The target is a bacterial glycosyltransferase family 1 protein.

Target sequence: MKVLFLHSNRVDYLSEGLFHGLRVLLGSDCVDVPRHDSMYAPLTDSFRSRLRGGGFTLYGLLEDIPELAEARYFWEIDLDSYDLIVIANIWEQWQLFEKLSSRVKPEKMVILDGQDPPPIFPYSYSNLLKRPWLFFTSISQSKYFKREMFNGVYSRKLDRVLPLQLHKWIPSPKNIIPISFSIPEEKIWEENKNNKIKDFPVYMVDKEVADNISKSVFSDIRSDNYCFFSEEEYYSDLRQSRFGITTKRGGWDCLRHYELAANGCVLCFRDLDLKPKNCAPHGLNESNCIIYHNYQELIEKTSSLTTEEYLKLQEASYKWIKINSTKVRAKEFLQACSEF

Starting minibinder: RQYPFEFSEDDEDVLDPALADALLNLENGEFGFEEVLRRLPSDPDEPGRVRYSDLLRFFEDLDDLDAFAAEGGDDDEFDRRFQAIKDRNLRPR

Folding the sequences together gives this model.
Amino acid sequence: MKVLFLHSNRVDYLSEGLFHGLRVLLGSDCVDVPRHDSMYAPLTDSFRSRLRGGGFTLYGLLEDIPELAEARYFWEIDLDSYDLIVIANIWEQWQLFEKLSSRVKPEKMVILDGQDPPPIFPYSYSNLLKRPWLFFTSISQSKYFKREMFNGVYSRKLDRVLPLQLHKWIPSPKNIIPISFSIPEEKIWEENKNNKIKDFPVYMVDKEVADNISKSVFSDIRSDNYCFFSEEEYYSDLRQSRFGITTKRGGWDCLRHYELAANGCVLCFRDLDLKPKNCAPHGLNESNCIIYHNYQELIEKTSSLTTEEYLKLQEASYKWIKINSTKVRAKEFLQACSEF
Amino acid sequence: RQYPFEFSEDDEDVLDPALADALLNLENGEFGFEEVLRRLPSDPDEPGRVRYSDLLRFFEDLDDLDAFAAEGGDDDEFDRRFQAIKDRNLRPR
């Protein structure tokens, strides 16, 4: 199977993790256009420091394939040679989709939507006014992989007050498929899960919890305040900690969930029971993580665990992360693309 | 009826008339497209007409509100945000 991976210049953990997995499975049969420089080893320290999140987890891991330079240069001429064409960020690349849709059958084009907001492209009020033709394109005939997948394509609360009813104007996409972030297999800690010396990491995303735990610090990913100089320091802190604190941010799916589980933490996930069932992350529940709603509940649940109960949760969390590697995600993606 | 179904003539990005007609024929809830058109500011250069850019700005604000609601936003905060959108874009009733 030969895949053309058309990525945008925007940071997009869904597309980046999927690309890593596809390259692991397919090698040179997965062609990135343009060349996705941040994914290839080696990265200079200067370049890595400019990457979001300090360039942790996803970046600088792939071996370069210099022979792909020719395929990249001729990619548009050679469209018919590919079995799949991936539009990695539909909200940034819809013009590219329109351009290619006159030359490529919808069955060959695959759409990724890794954005935090639940609406699928092109559902927006501004698009209805500015670009009404998008509502009648072939996009609904292509497979559409949605990360933040809610039960409806939008909230419908506006129908109560302004009944534009956008869903009536657009055929329901037949091929909306849930997808989630993933973690490279080489980042999953295999050997020392029981070497925990403290309950919680130094830095955490839940302000209430951080404010109540001595020597913990609230860290907001959007503040650009990196708590660690290196991935090794970050992962070391997680490996020493029994639990990992996580929450919804702009979306429910965050690379942090996967990093915590990959380093042997039992996830403590604030308000996870409020997440829509089909929305990423998938497969987290009370059997493999701790759900809490406030600091007191978190402490009650974590402090009441016996050693046997903790080890059971930790093993369940490990099983969860093993099926959420970039390689497994890419296998699932390719299987979904072959189904009718 | 005669207001406000026409847009300013100097606007290059105008609402498709077939789309406008379809929007006006939708069954309404509490607040409909006809009400929006009535409450948009009149173009000072073309009285009785509205600027397309004013309609677009209102719809762009609705996109932000729709995203908030889709993320499970609180009902009271939704109502406050919708009222703020009406206040900054639309004339009083």

All structures and binding effects here come from computation, not measurement.

## Round 1: Ala70→Ile

What does Ala70→Ile, in the binder's third helix, do to binding? Predicted binding improves greatly. Alanine reaches only the target's Pro118, while isoleucine also meets Phe150, Val153 and Tyr154. The larger side chain probably covers this hydrophobic patch better, outweighing the hydrogen bonds lost at binder Tyr52 and Asp66. The swap is kept, giving a new working design.

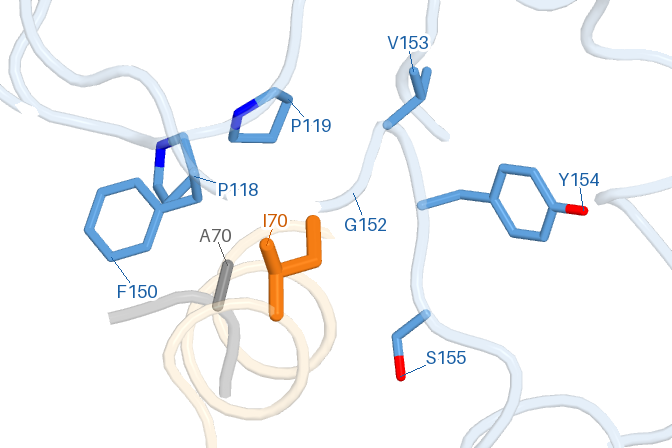
Ala70→Ile by target Pro118, Phe150, Val153 and Tyr154, with the old side chain gray, the new one orange and target residues blue. Only one of the repeated predictions is pictured each time, with dashes for its possible hydrogen bonds; a bond that most other predictions lack is treated as absent in the text.

## Round 2: Leu26→Gly

Does the loop swap Leu26→Gly impair binding? Yes, severely, the prediction says. Leucine only grazes the target's Pro163 and Leu164, yet with glycine the binder cannot be placed reliably. Even light hydrophobic cover may matter here, or leucine may help shape the loop.

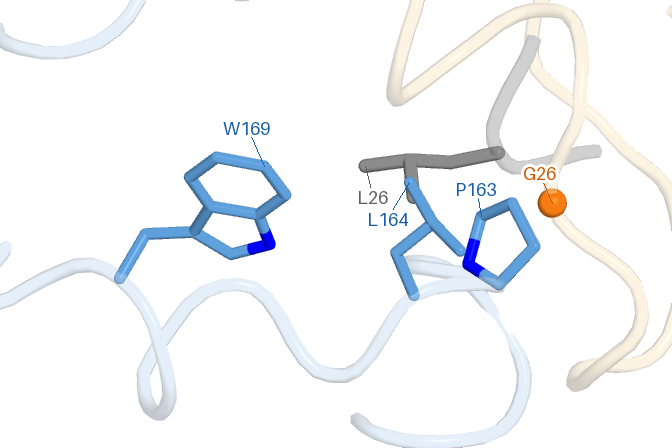
Leu26→Gly near target Pro163, Leu164 and Trp169.

## Round 3: Phe59→Glu

How should Phe59→Glu compare with the working design? Binding is expected to be far weaker. From the third helix, phenylalanine rests against the target's Tyr125 and Leu129. The variant has no dependable bound structure, plausibly because burying a charge against these largely nonpolar side chains is costly.

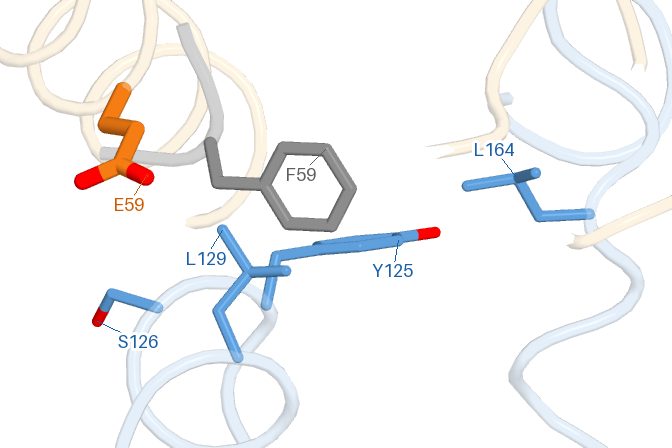
Phe59→Glu laid onto the earlier pose, with target Tyr125, Leu129 and Leu164.

## Round 4: Ala22→Val

If the working design acquires Ala22→Val, which way does binding move? Sharply downward, as modelled. This first-helix alanine has no consistent contact with the target, so contacts do not explain why the variant finds no clear fit. Valine's branching next to the backbone may suit the helix poorly.

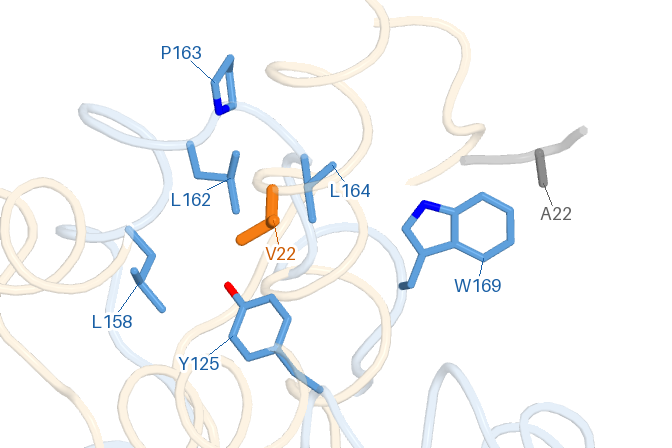
Ala22→Val overlaid on the earlier pose, near target Leu162, Leu164 and Trp169.

## Round 5: Leu23→Ile

Is Leu23→Ile positive, negative or null for affinity? Strongly negative, by prediction. Leucine, also in the first helix, makes no lasting target contact at this stage, and isoleucine leaves the binding position uncertain. Contacts again offer no explanation, though moving the branch toward the backbone could disturb the binder's own packing.

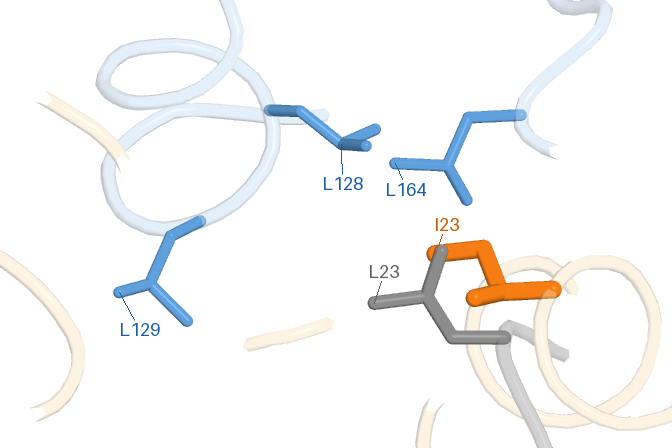
Leu23→Ile with target Leu128, Leu129 and Leu164.

## Round 6: Phe31→Leu

What effect does the loop swap Phe31→Leu have? Computed binding improves. Phenylalanine merely brushes the target's Val161 and Leu162, whereas leucine sits against Leu162 and forms a backbone-to-backbone hydrogen bond with Val161. Binder Glu30 gains such a bond to the same valine, and binder Val36 reaches target Leu162. The smaller side chain may let the loop settle closer. Leu31 joins the working design.

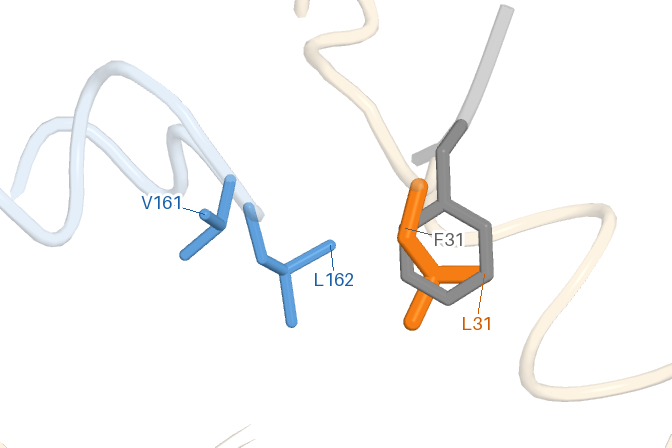
Phe31→Leu beside target Val161 and Leu162.

## Round 7: Leu26→Ala

Does Leu26→Ala harm binding? Yes, a large loss is predicted. Leucine now leans on the target's Leu164, while alanine only skims Pro163 and Gln165. Binder Leu23 picks up target Leu164, but binder Leu19 and Val36 lose hydrophobic contacts. Together with the glycine result, this suggests that the loop needs a substantial side chain here.

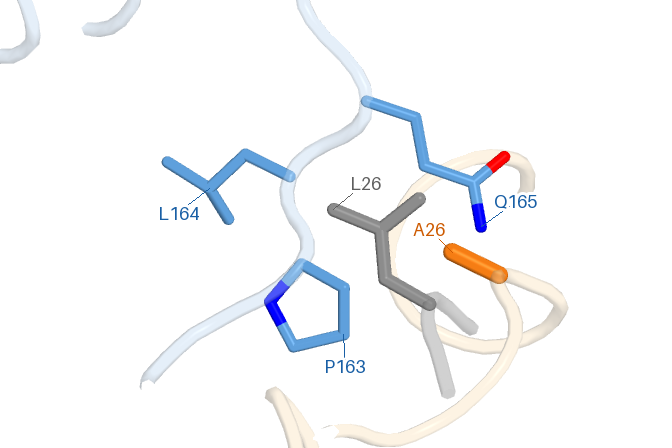
Leu26→Ala near target Pro163, Leu164 and Gln165.

## Round 8: Asp79→Pro

What should we expect from Asp79→Pro relative to the working design? Much poorer modelled binding. This fourth-helix aspartate forms a salt bridge with the target's Arg160, and with proline no trustworthy complex emerges. Proline both removes the charge and tends to break helices, so either effect could be responsible.

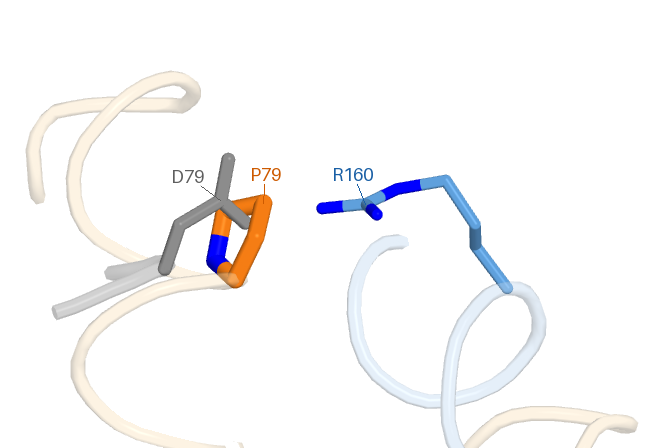
Asp79→Pro laid onto the earlier pose, with target Arg160.

## Round 9: Leu65→Arg

Where would Leu65→Arg take binding? Far downward, according to the prediction. Leucine in the third helix lies against the target's Leu158, and the arginine variant has no well-defined placement. A long, charged side chain is probably a poor partner for that oily surface.

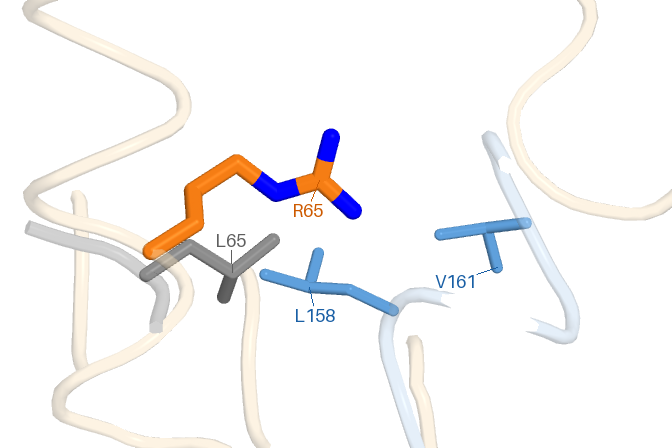
Leu65→Arg overlaid on the earlier pose, by target Leu158 and Val161.

## Round 10: Gly29→Gln

Does Gly29→Gln count as a gain, a loss or neither? A large loss in predicted affinity. The loop glycine lightly touches the target's Arg160, Val161 and Pro163, and glutamine leaves the complex unresolved. There may be no room for a side chain, or the loop may need glycine's backbone freedom.

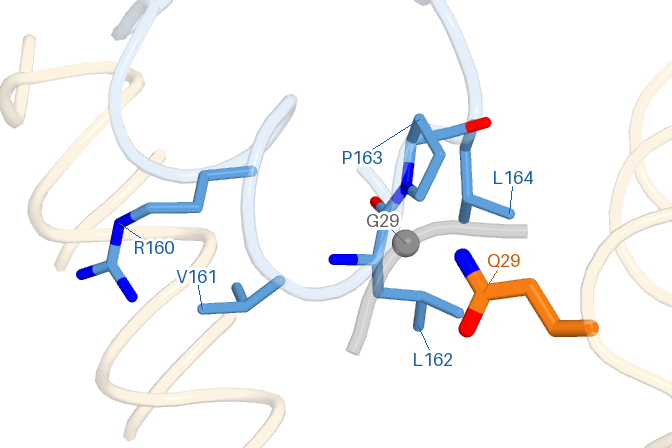
Gly29→Gln set on the earlier pose, near target Arg160, Val161 and Pro163.

## Round 11: Asp75→Val

How does binding respond to Asp75→Val? It is predicted to suffer badly. Aspartate in the fourth helix makes a salt bridge with the target's Lys157. Valine offers that lysine no opposite charge, which may be why the variant lacks a convincing bound arrangement.

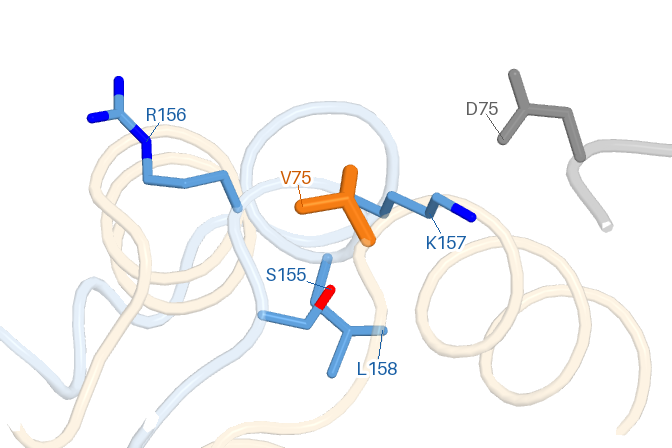
Asp75→Val laid onto the earlier pose, with target Arg156 and Lys157.

## Round 12: Ala69→Glu

Does Ala69→Glu weaken binding? No, modelled binding improves. This third-helix alanine simply touches the target's Lys157. Glutamate keeps that contact and adds hydrogen bonds to Ser155 and the backbone of Arg156 and Lys157. These target residues lie at the start of a helix, where exposed backbone NH groups probably welcome a carboxylate.

Elsewhere, binder Phe33 and Leu62 gain hydrophobic contacts, while binder Glu30 and Val36 let go of target Arg160 and Leu162, respectively. Glu69 is carried forward.

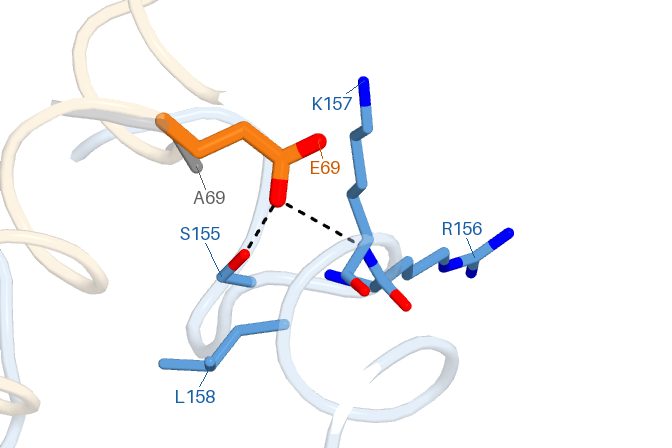
Ala69→Glu beside target Ser155, Arg156 and Lys157.

## Round 13: Asp63→Val

How is Asp63→Val likely to fare against the working design? Far worse, in computed binding. From the third helix, aspartate hydrogen-bonds to the target's Ser126 side chain and the backbone of Tyr125 and Ser126. Valine's side chain can make none of these bonds, a likely reason the binder no longer settles into a clear position.

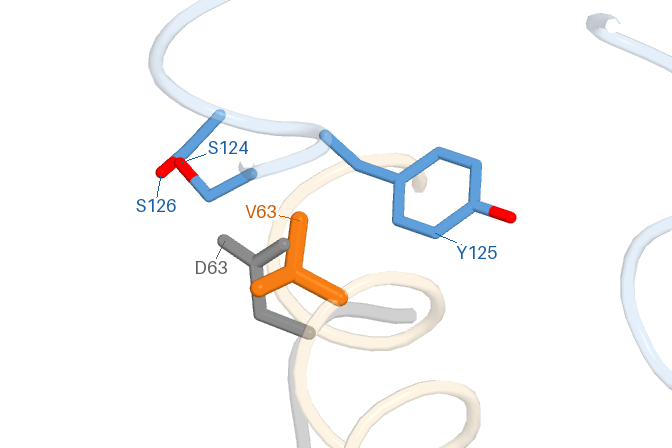
Asp63→Val overlaid on the earlier pose, with target Ser124, Tyr125 and Ser126.

## Round 14: Asp66→Glu

If Asp66→Glu enters the third helix, which way does binding go? Downward, by prediction. Both acids touch the target's Tyr125, Tyr154 and Ser155 and hydrogen-bond to the Ser155 backbone. Binder Tyr52 regains a hydrogen bond, but binder Ala67 loses target Pro118 and binder Ile70 loses target Val153. The extra length may nudge the helix off that hydrophobic patch.

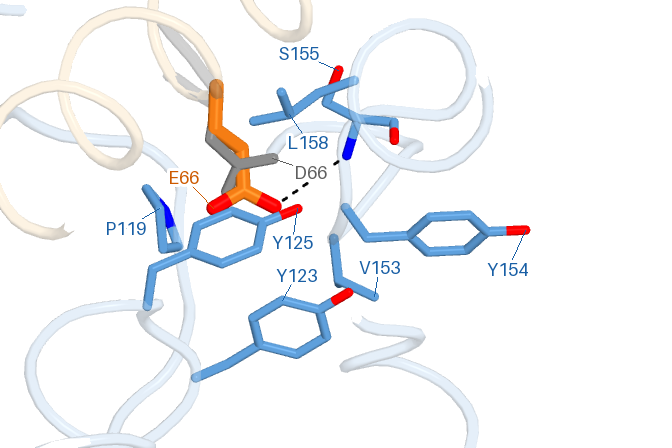
Asp66→Glu among target Tyr125, Tyr154 and Ser155.

## Round 15: Leu56→Phe

Is Leu56→Phe helpful, harmful or neutral? Very harmful to expected affinity. Either side chain reaches the target's Ser126, Leu129 and Lys130 from the third helix, so local contacts do not explain the drop. Binder Ala22 and Tyr52 gain contacts while binder Leu26, Leu31 and Ala67 lose some, hinting that the ring shifts the wider fit.

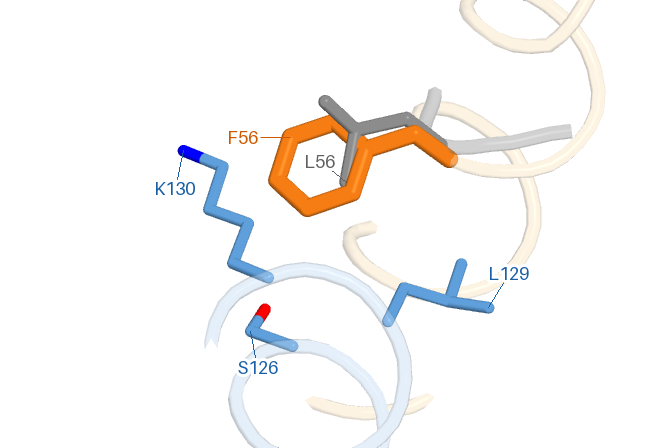
Leu56→Phe with the old binder laid onto the new pose, by target Ser126, Leu129 and Lys130.

## What this target wants

The best design carries Phe31→Leu + Ala69→Glu + Ala70→Ile and is predicted to bind far better than the start, with a confidently modelled interface.

Final sequence: RQYPFEFSEDDEDVLDPALADALLNLENGELGFEEVLRRLPSDPDEPGRVRYSDLLRFFEDLDDLDAFEIEGGDDDEFDRRFQAIKDRNLRPR

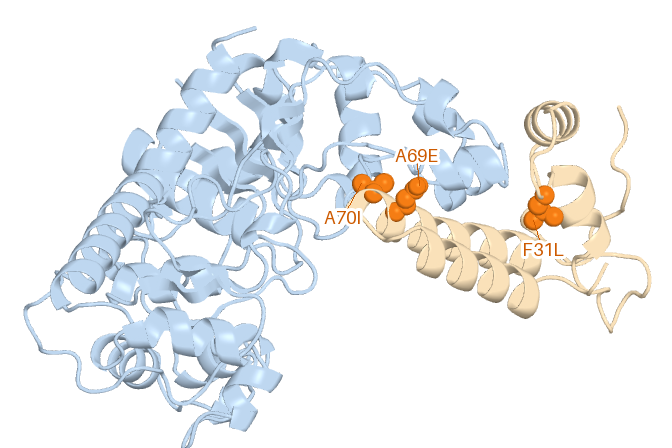
The final complex, with the target pale blue, the binder pale orange and the changed side chains as orange spheres.

The predictions favor a binder whose third helix carries much of the interface with well-sized hydrophobic side chains: Ile70 on the target patch around Phe150, Leu56 and Phe59 against target Leu129, and leucine at position 65. Among these, they favor acids that accept hydrogen bonds from the target backbone, short at Asp63 and Asp66 and longer at Glu69.

In the binder's fourth helix, they favor keeping Asp75 and Asp79, which both pair with target Lys157 in the final model. In the loop, binder Leu26, Gly29 and Leu31 are the preferred choices alongside the target stretch from Val161 to Gln165.

The predictions argue against putting charges at binder positions 59 and 65, removing the interface acids, trimming Leu26, or enlarging positions 29, 56 and 66. They also discourage branching next to the backbone at positions 22 and 23, a reminder that residues with little target contact are not necessarily free to change.